# Reading a nanobody interface with a Dictyostelium NEDD8-like protein

The target is ubiquitin-like protein NEDD8-like protein 1, from Dictyostelium: MLVKVSIHGQEYDLEVQPTDKIQEIKSKINELNGTPVEQIHPYIAGHAMKDGTTISDYPQIVEGSKIQVRVILKSQSDNSEKSEKSGKSEKDCILM

The starting binder is a nanobody (VHH): EVQLVESGGGLVQAGGSLRLSCVASGITISNDQLAWYRQPPGNERDWVATIHRSNTAYADSVKGRFTVSRDNAKNTLYLQMNSLEPEDTATYYCWDEDNMIWGQGTLVTVSS

A model of the two together, with the target as the first chain:
Amino acid sequence: MLVKVSIHGQEYDLEVQPTDKIQEIKSKINELNGTPVEQIHPYIAGHAMKDGTTISDYPQIVEGSKIQVRVILKSQSDNSEKSEKSGKSEKDCILM
Amino acid sequence: EVQLVESGGGLVQAGGSLRLSCVASGITISNDQLAWYRQPPGNERDWVATIHRSNTAYADSVKGRFTVSRDNAKNTLYLQMNSLEPEDTATYYCWDEDNMIWGQGTLVTVSS
Repeated sequence: MLVKVSIHGQEYDLEVQPTDKIQEIKSKINELNGTPVEQIHPYIAGHAMKDGTTISDYPQIVEGSKIQVRVILKSQSDNSEKSEKSGKSEKDCILM
Repeated sequence: EVQLVESGGGLVQAGGSLRLSCVASGITISNDQLAWYRQPPGNERDWVATIHRSNTAYADSVKGRFTVSRDNAKNTLYLQMNSLEPEDTATYYCWDEDNMIWGQGTLVTVSS
């Protein structure tokens, strides 16, 4: 079925199936406009759609439905190098 | 100020009818995807009906009994509810998907 995704007020047509998981929808959006999958957060009725669910878990999504997508910048400060204990290296409880 | 305001709720006997209205101010809803949701006491908000352009859709529990419609000249969304049952008791909310705005809700109580 065809749905519309709205990103920053711009709409895109997206072909989806009821069995598609939300992470697959994020991948389709990445293919459309290059937004990294981890920044893509689709919403329906004010609630973020969860990766482990499918389109069919949202019965309000029918032919021609609009899904709002928010782009949320992921924090890039994952642990590039640090330790869990002293705040120095990566992990590690490694004194060496 | 942008808001959606529902009205038309009340107490009605089973088998009766009510018409809910949702008036928008501060925005124009004529091209928006609009929906009705309801929250039964102690439960989550459940989808009831959606209208987008000429397309309408309904939850299975209300098909054939409820009709969603819109009057663009009055900037108003409607829900006609017929053959009401006690299970329809809930606070009914309108939702504008385009602007991501909820109304404040109108209580519908269906007594047996």

Residues are numbered sequentially along each chain, without an antibody numbering scheme. All structures here are predicted, and the binding outcomes are computed from them rather than measured.

The site combines target loops around A45 and from P59 to S65 with strand residues K66 and Q68. The binder meets it with all three complementarity-determining regions (CDRs) and with framework residues Y37, W47 and W102. Each candidate is built from and compared with the current lead, which at first is the starting design.

## W95->H and D98->N

In the binder's CDR3, W95 rests against target A45 and G46, while D98 forms a salt bridge with target K66 and lies near the like-charged E11. What follows from a smaller ring and a neutral amide?

Prediction: The pair is predicted to weaken binding greatly, and no reliable complex emerges. Reduced nonpolar surface or the missing charge could be responsible, but the substitutions cannot be judged separately.

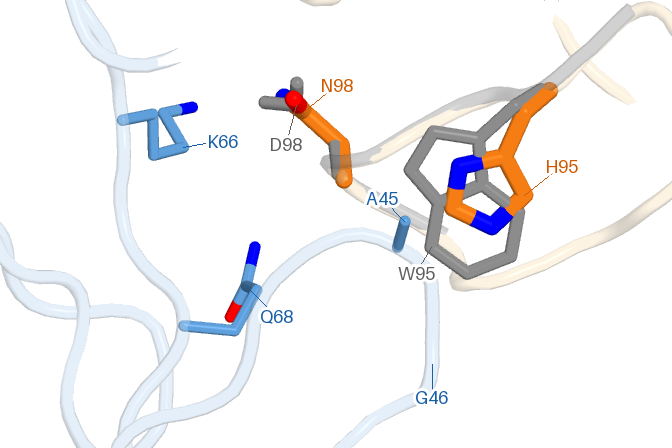
W95->H and D98->N are overlaid on the earlier pose near target A45, G46, K66 and Q68, with old side chains gray, new ones orange and target residues blue. Dashes in these pictures mark polar contacts in a single prediction; the discussion ignores those that don't recur across predictions.

## A57->S and D98->T

Binder A57, in CDR2, touches target V62, and D98 pairs with target K66. How do small hydroxyl side chains fare at both positions?

Prediction: Modelled binding is much weaker, with the binder's placement uncertain. Serine may suit a valine neighbor poorly, and threonine cannot form a salt bridge; either could matter.

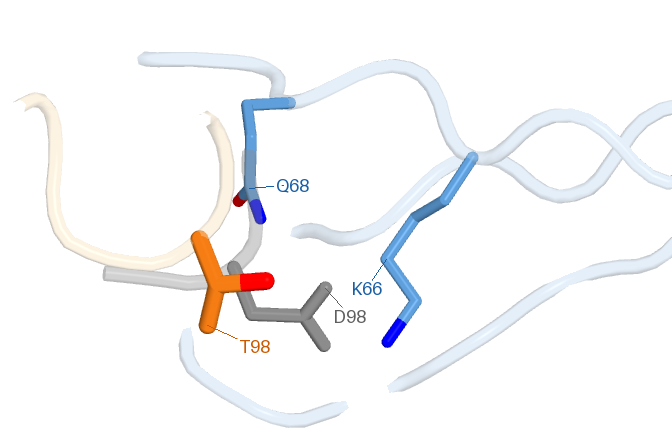
D98->T is shown with target K66 and Q68.

## N55->K

Binder N55, in CDR2, only grazes target E63. What does a positive charge do beside this acidic residue?

Prediction: Binding is expected to stay about the same, and the lead is unchanged. K55 also just brushes E63, while the pose shifts and binder Q33 stops leaning against target K66. Nearby opposite charges do not necessarily form a salt bridge.

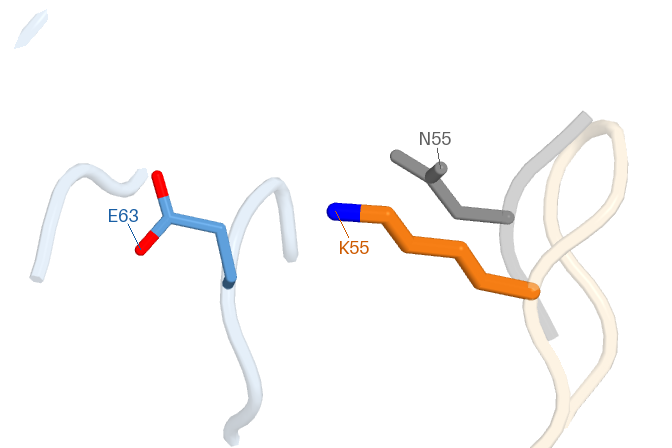
N55->K is shown with target E63.

## W95->A

Binder W95 covers target A45 and G46. What happens when it is trimmed to a methyl group?

Prediction: This substitution alone is predicted to weaken binding sharply, leaving no dependable pose. Alanine and glycine offer little bulk, so the binder probably has to supply a broad surface against this loop.

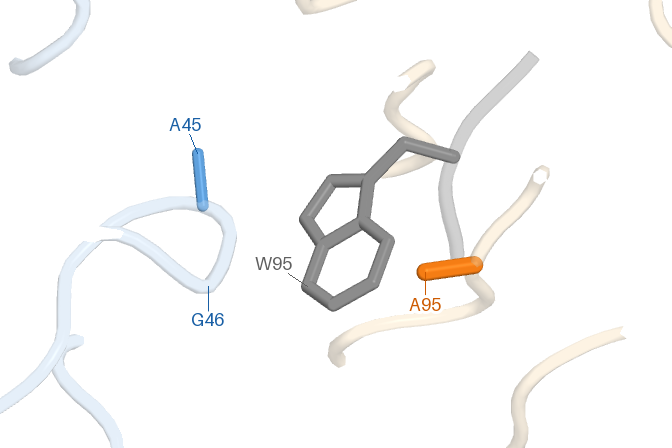
W95->A is shown with target A45 and G46.

## W95->S and D98->Y

Binder W95 lies against target A45 and G46, and D98 against target K66. What if position 95 becomes small and polar while position 98 becomes aromatic?

Prediction: A large loss of binding is predicted, and the model cannot settle on an arrangement. Losing the ring at 95 could be enough, as with alanine, so this says little about tyrosine at 98.

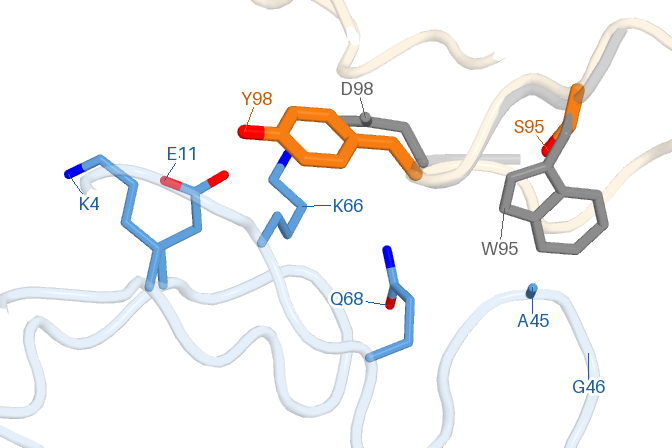
W95->S and D98->Y are overlaid on the earlier pose near target K4, E11, A45, G46, K66 and Q68.

## Q33->N and N55->I

Binder Q33, in CDR1, touches target S65 and K66 and hydrogen-bonds to the K66 backbone; N55 skims target E63. How does a shorter amide combine with a branched hydrocarbon?

Prediction: Together they are predicted to strengthen binding, and this candidate becomes the current lead. In a shifted pose, N33 hydrogen-bonds to target S65, and I55 sits against target V62 and E63. Binder H52 settles closer against target G64, while W95 loses G46. Added nonpolar contact plausibly helps, though neither substitution can take sole credit.

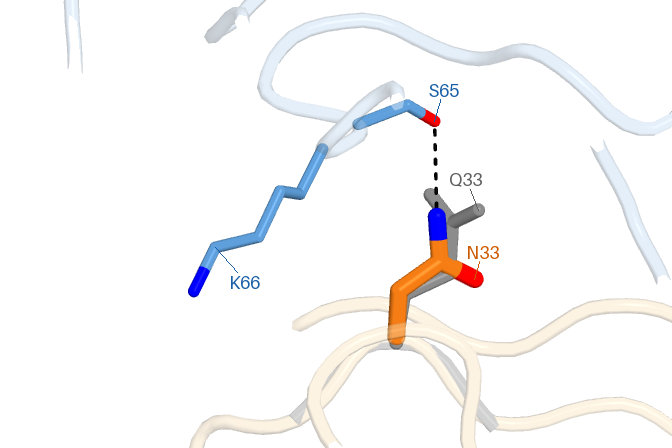
Q33->N is shown with target S65 and K66, the old binder overlaid on the new pose.

## N33->H and E97->F

Binder N33 hydrogen-bonds to target S65. E97, in CDR3, touches target I44, hydrogen-bonds to the A45 backbone and uses its own backbone to bond with Q68. What do rings bring to these positions?

Prediction: Computed binding falls steeply, with no trustworthy placement. Phenylalanine cannot reproduce glutamate's side-chain hydrogen bond, and histidine may crowd S65, but their effects are not separated.

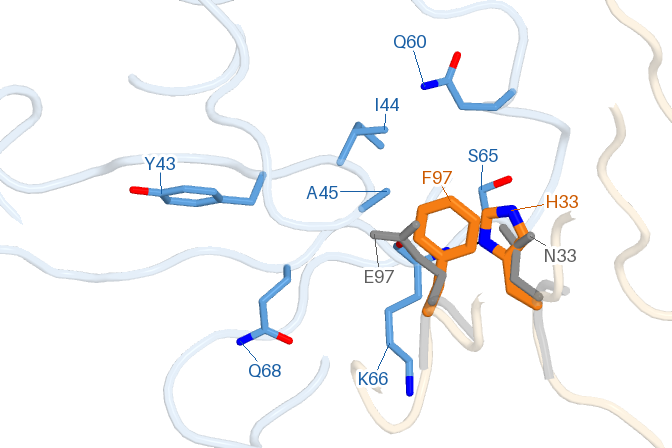
N33->H and E97->F are shown with target Y43, I44, A45, Q60, S65, K66 and Q68.

## H52->W

Binder H52, in CDR2, lies against target G64 and hydrogen-bonds to its backbone. How does a larger ring system fare?

Prediction: The substitution is predicted to weaken binding severely. W52 contacts target E63 and G64, but the hydrogen bond is gone. With these neighbors, tryptophan apparently finds no position that makes up for it.

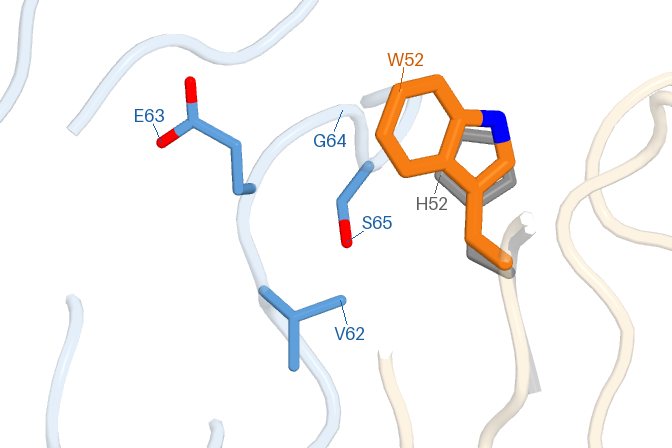
H52->W is shown with target V62, E63, G64 and S65.

## W95->F

In the current lead, binder W95 rests on target A45. What is the effect of a smaller, purely hydrocarbon ring?

Prediction: Binding is expected to be far weaker, and the docking becomes unreliable. Phenylalanine may cover the loop poorly in this lead's geometry, though no dependable contacts are available to check that.

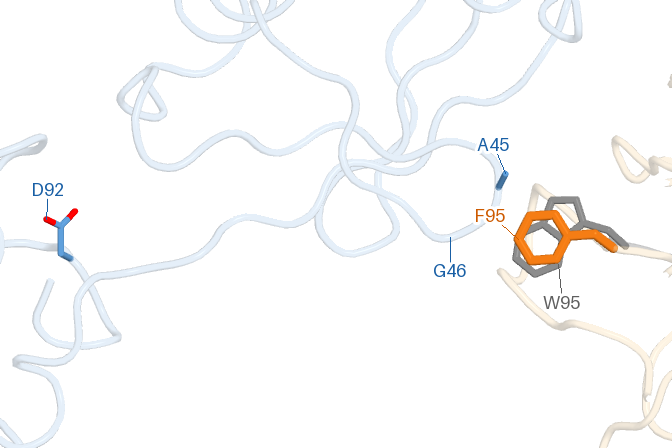
W95->F is shown with target A45, G46 and D92.

## T50->Y

Binder T50, in CDR2, makes only glancing contact with target Q60 and V62. What does a long aromatic side chain do here?

Prediction: Predicted binding drops heavily, and no convincing complex forms. Crowding is a likely reason: a residue with little target contact may still have little room to grow.

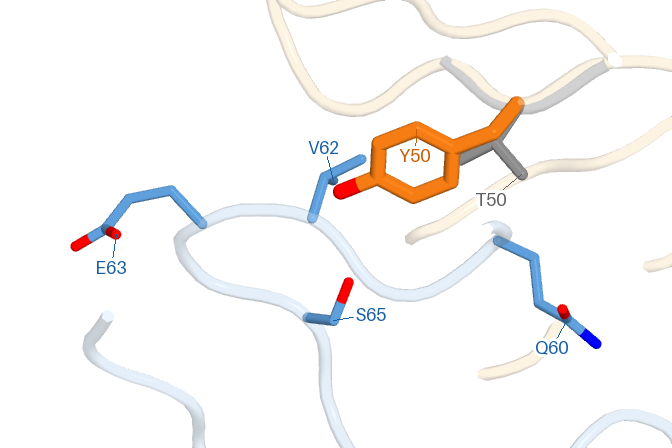
T50->Y is overlaid on the earlier pose near target Q60, V62, E63 and S65.

## E97->K and D98->N

Binder E97 touches target I44 and bonds to the A45 backbone, D98 pairs with target K66, and both backbones bond to target Q68. What comes of reversing one charge and neutralizing the other?

Prediction: These substitutions are predicted to weaken binding drastically, leaving the pose unresolved. The loop loses its salt-bridging group and turns positive near K66, which may be unfavorable, although the blame cannot be divided.

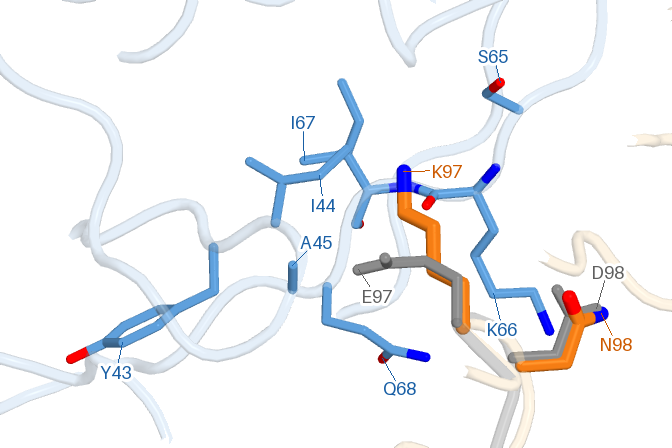
E97->K and D98->N are overlaid on the earlier pose near target Y43, I44, A45, S65, K66, I67 and Q68.

## N33->S and W95->Y

Binder N33 bonds to target S65, and W95 touches target A45. How do serine and tyrosine compare?

Prediction: There is little change in modelled binding, so the current lead stays. S33 merely brushes S65, while Y95 keeps the A45 contact. Tyrosine seems able to stand in for tryptophan here; the contacts do not explain why phenylalanine alone behaves differently.

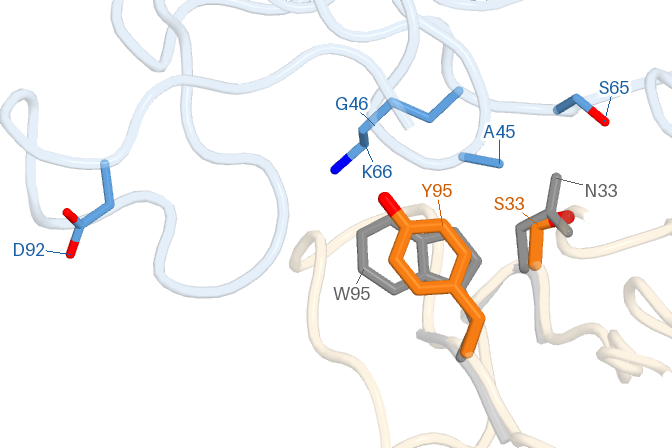
N33->S and W95->Y are shown with target A45, G46, S65, K66 and D92.

## T50->H and I55->N

Binder T50 lightly touches target Q60 and V62, and I55 lies against target V62 and E63. What follows from a ring at 50 and the original asparagine at 55?

Prediction: Much weaker binding is predicted, without a credible pose. Histidine may crowd position 50, as suspected for tyrosine, and giving up isoleucine's nonpolar contact could add to the cost.

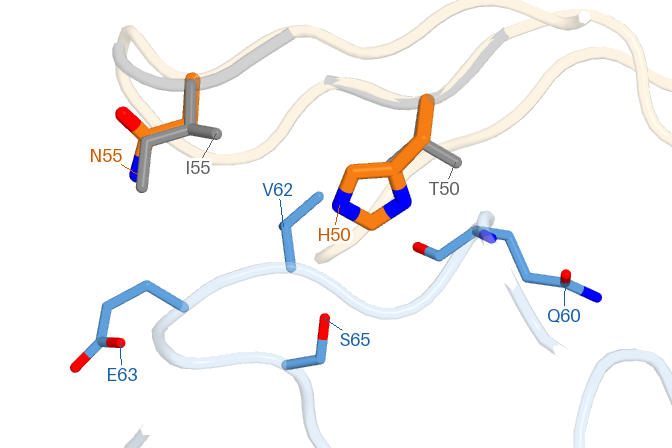
T50->H and I55->N are overlaid on the earlier pose near target Q60, V62, E63 and S65.

## I55->V and D98->E

Binder I55 contacts target V62 and E63, while D98 bridges to target K66 and bonds through its backbone to Q68. What happens when one shrinks and the other lengthens by a carbon?

Prediction: Even these conservative changes are predicted to weaken binding greatly, and the placement is doubtful. Charge is preserved, so side-chain reach may matter at one or both positions.

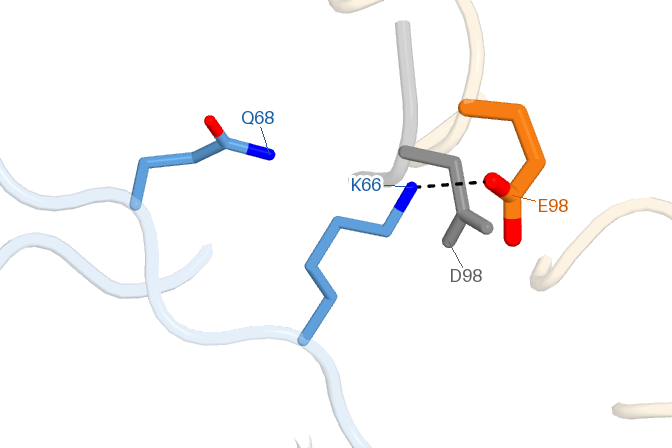
D98->E is shown with target K66 and Q68.

## T50->S and H52->W

Binder T50 skims target Q60 and V62, and H52 touches and hydrogen-bonds to target G64. How does tryptophan at 52 behave with a smaller residue at 50?

Prediction: This combination is predicted to strengthen binding and becomes the current lead. The pose shifts: S50 grazes target Q60, and W52 lies across target K4, E11, S65 and K66. Binder R53 gains a salt bridge with E11, N33 trades its bond to S65 for the K66 backbone, and I55 moves from V62 and E63 to G64.

Since H52->W alone fares badly on the same lead, serine makes the difference in this pairing. Removing a methyl group may permit a pose in which tryptophan reaches the target's strands. Serine's effect by itself is untested.

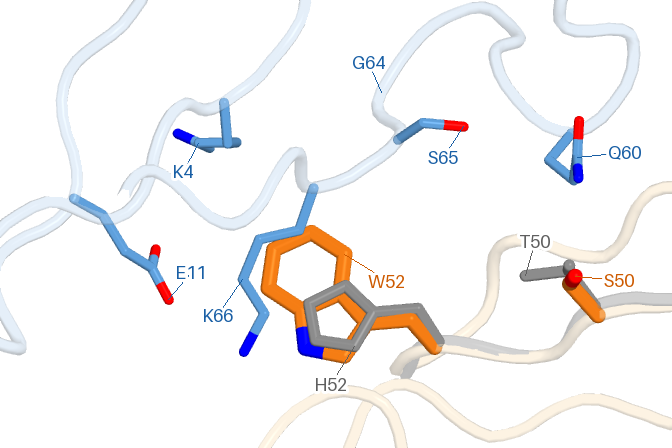
T50->S and H52->W are shown with target K4, E11, Q60, G64, S65 and K66, the old binder overlaid on the new pose.

## T56->K

Binder T56, in CDR2, has only slight contact with target V62. What does a long, charged side chain do there?

Prediction: Expected binding is far weaker, and K56 makes no consistent target contact. The contacts do not explain so large a loss; an effect on the shape of CDR2 is one possibility.

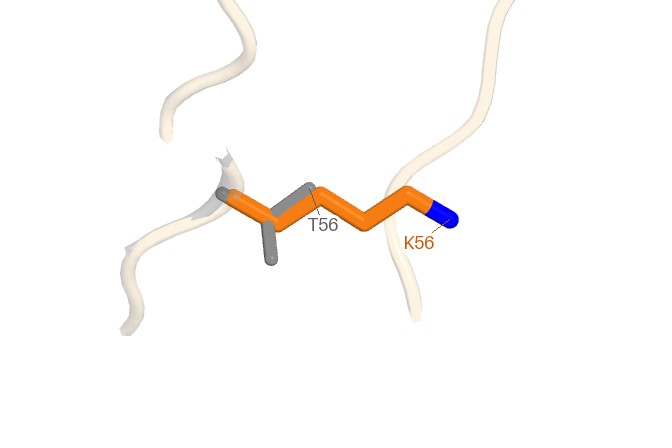
T56->K is shown with the old binder overlaid on the new pose and no target residue near enough to draw.

## W95->F with S50 and W52

In the current lead, binder W95 again touches both target A45 and G46. How does phenylalanine fare in this setting?

Prediction: Here it is predicted to strengthen binding, and the substitution is carried forward. F95 keeps both contacts, while binder E97 loses its contact with target I44. These changes do not explain the gain, but the pose adopted with S50 and W52 may suit a compact ring better than the earlier one does.

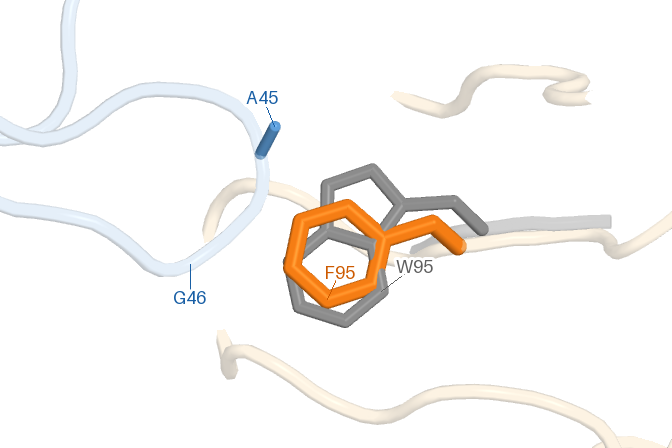
W95->F is shown with target A45 and G46.

## What this target wants from a binder

The best design overall carries Q33->N, T50->S, H52->W, N55->I and W95->F: EVQLVESGGGLVQAGGSLRLSCVASGITISNDNLAWYRQPPGNERDWVASIWRSITAYADSVKGRFTVSRDNAKNTLYLQMNSLEPEDTATYYCFDEDNMIWGQGTLVTVSS

Its interface is modelled with confidence, and its predicted binding is far stronger than that of the starting design.

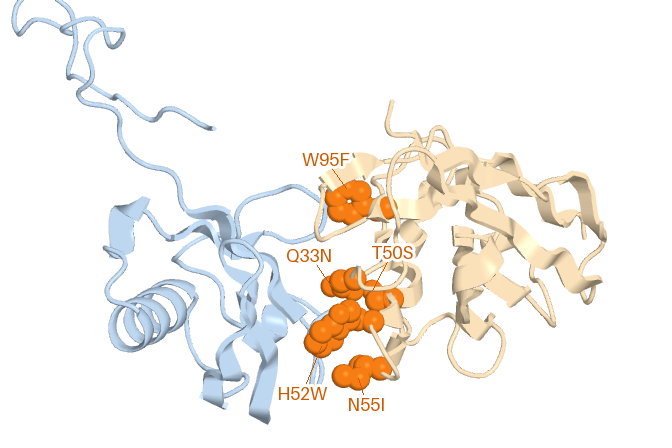
The final complex shows the target in pale blue, the binder in pale orange and the side chains that differ from the start as orange spheres.

The predictions favor an aromatic residue at binder position 95 over target A45 and G46, with the preferred ring depending on the pose. They also favor W52 across target K4, E11, S65 and K66 when paired with the small S50. In that arrangement, binder R53 pairs with target E11, N33 bonds to the K66 backbone, and nonpolar I55 and A57 meet G64 and V62.

The favored designs keep binder E97, which bonds to the target A45 backbone, and D98, which pairs with K66. Every candidate altering either fares much worse, though always alongside a second substitution. Binder Y37, W47, M100 and W102 complete the interface around target Y43, A45, G46, P59, Q60 and R70, but their replacement is untested.

The predictions argue against small side chains at 95, rings at 50, lysine at 56 and tryptophan at 52 while T50 remains. They also caution against assuming that a substitution keeps its effect once the pose has moved.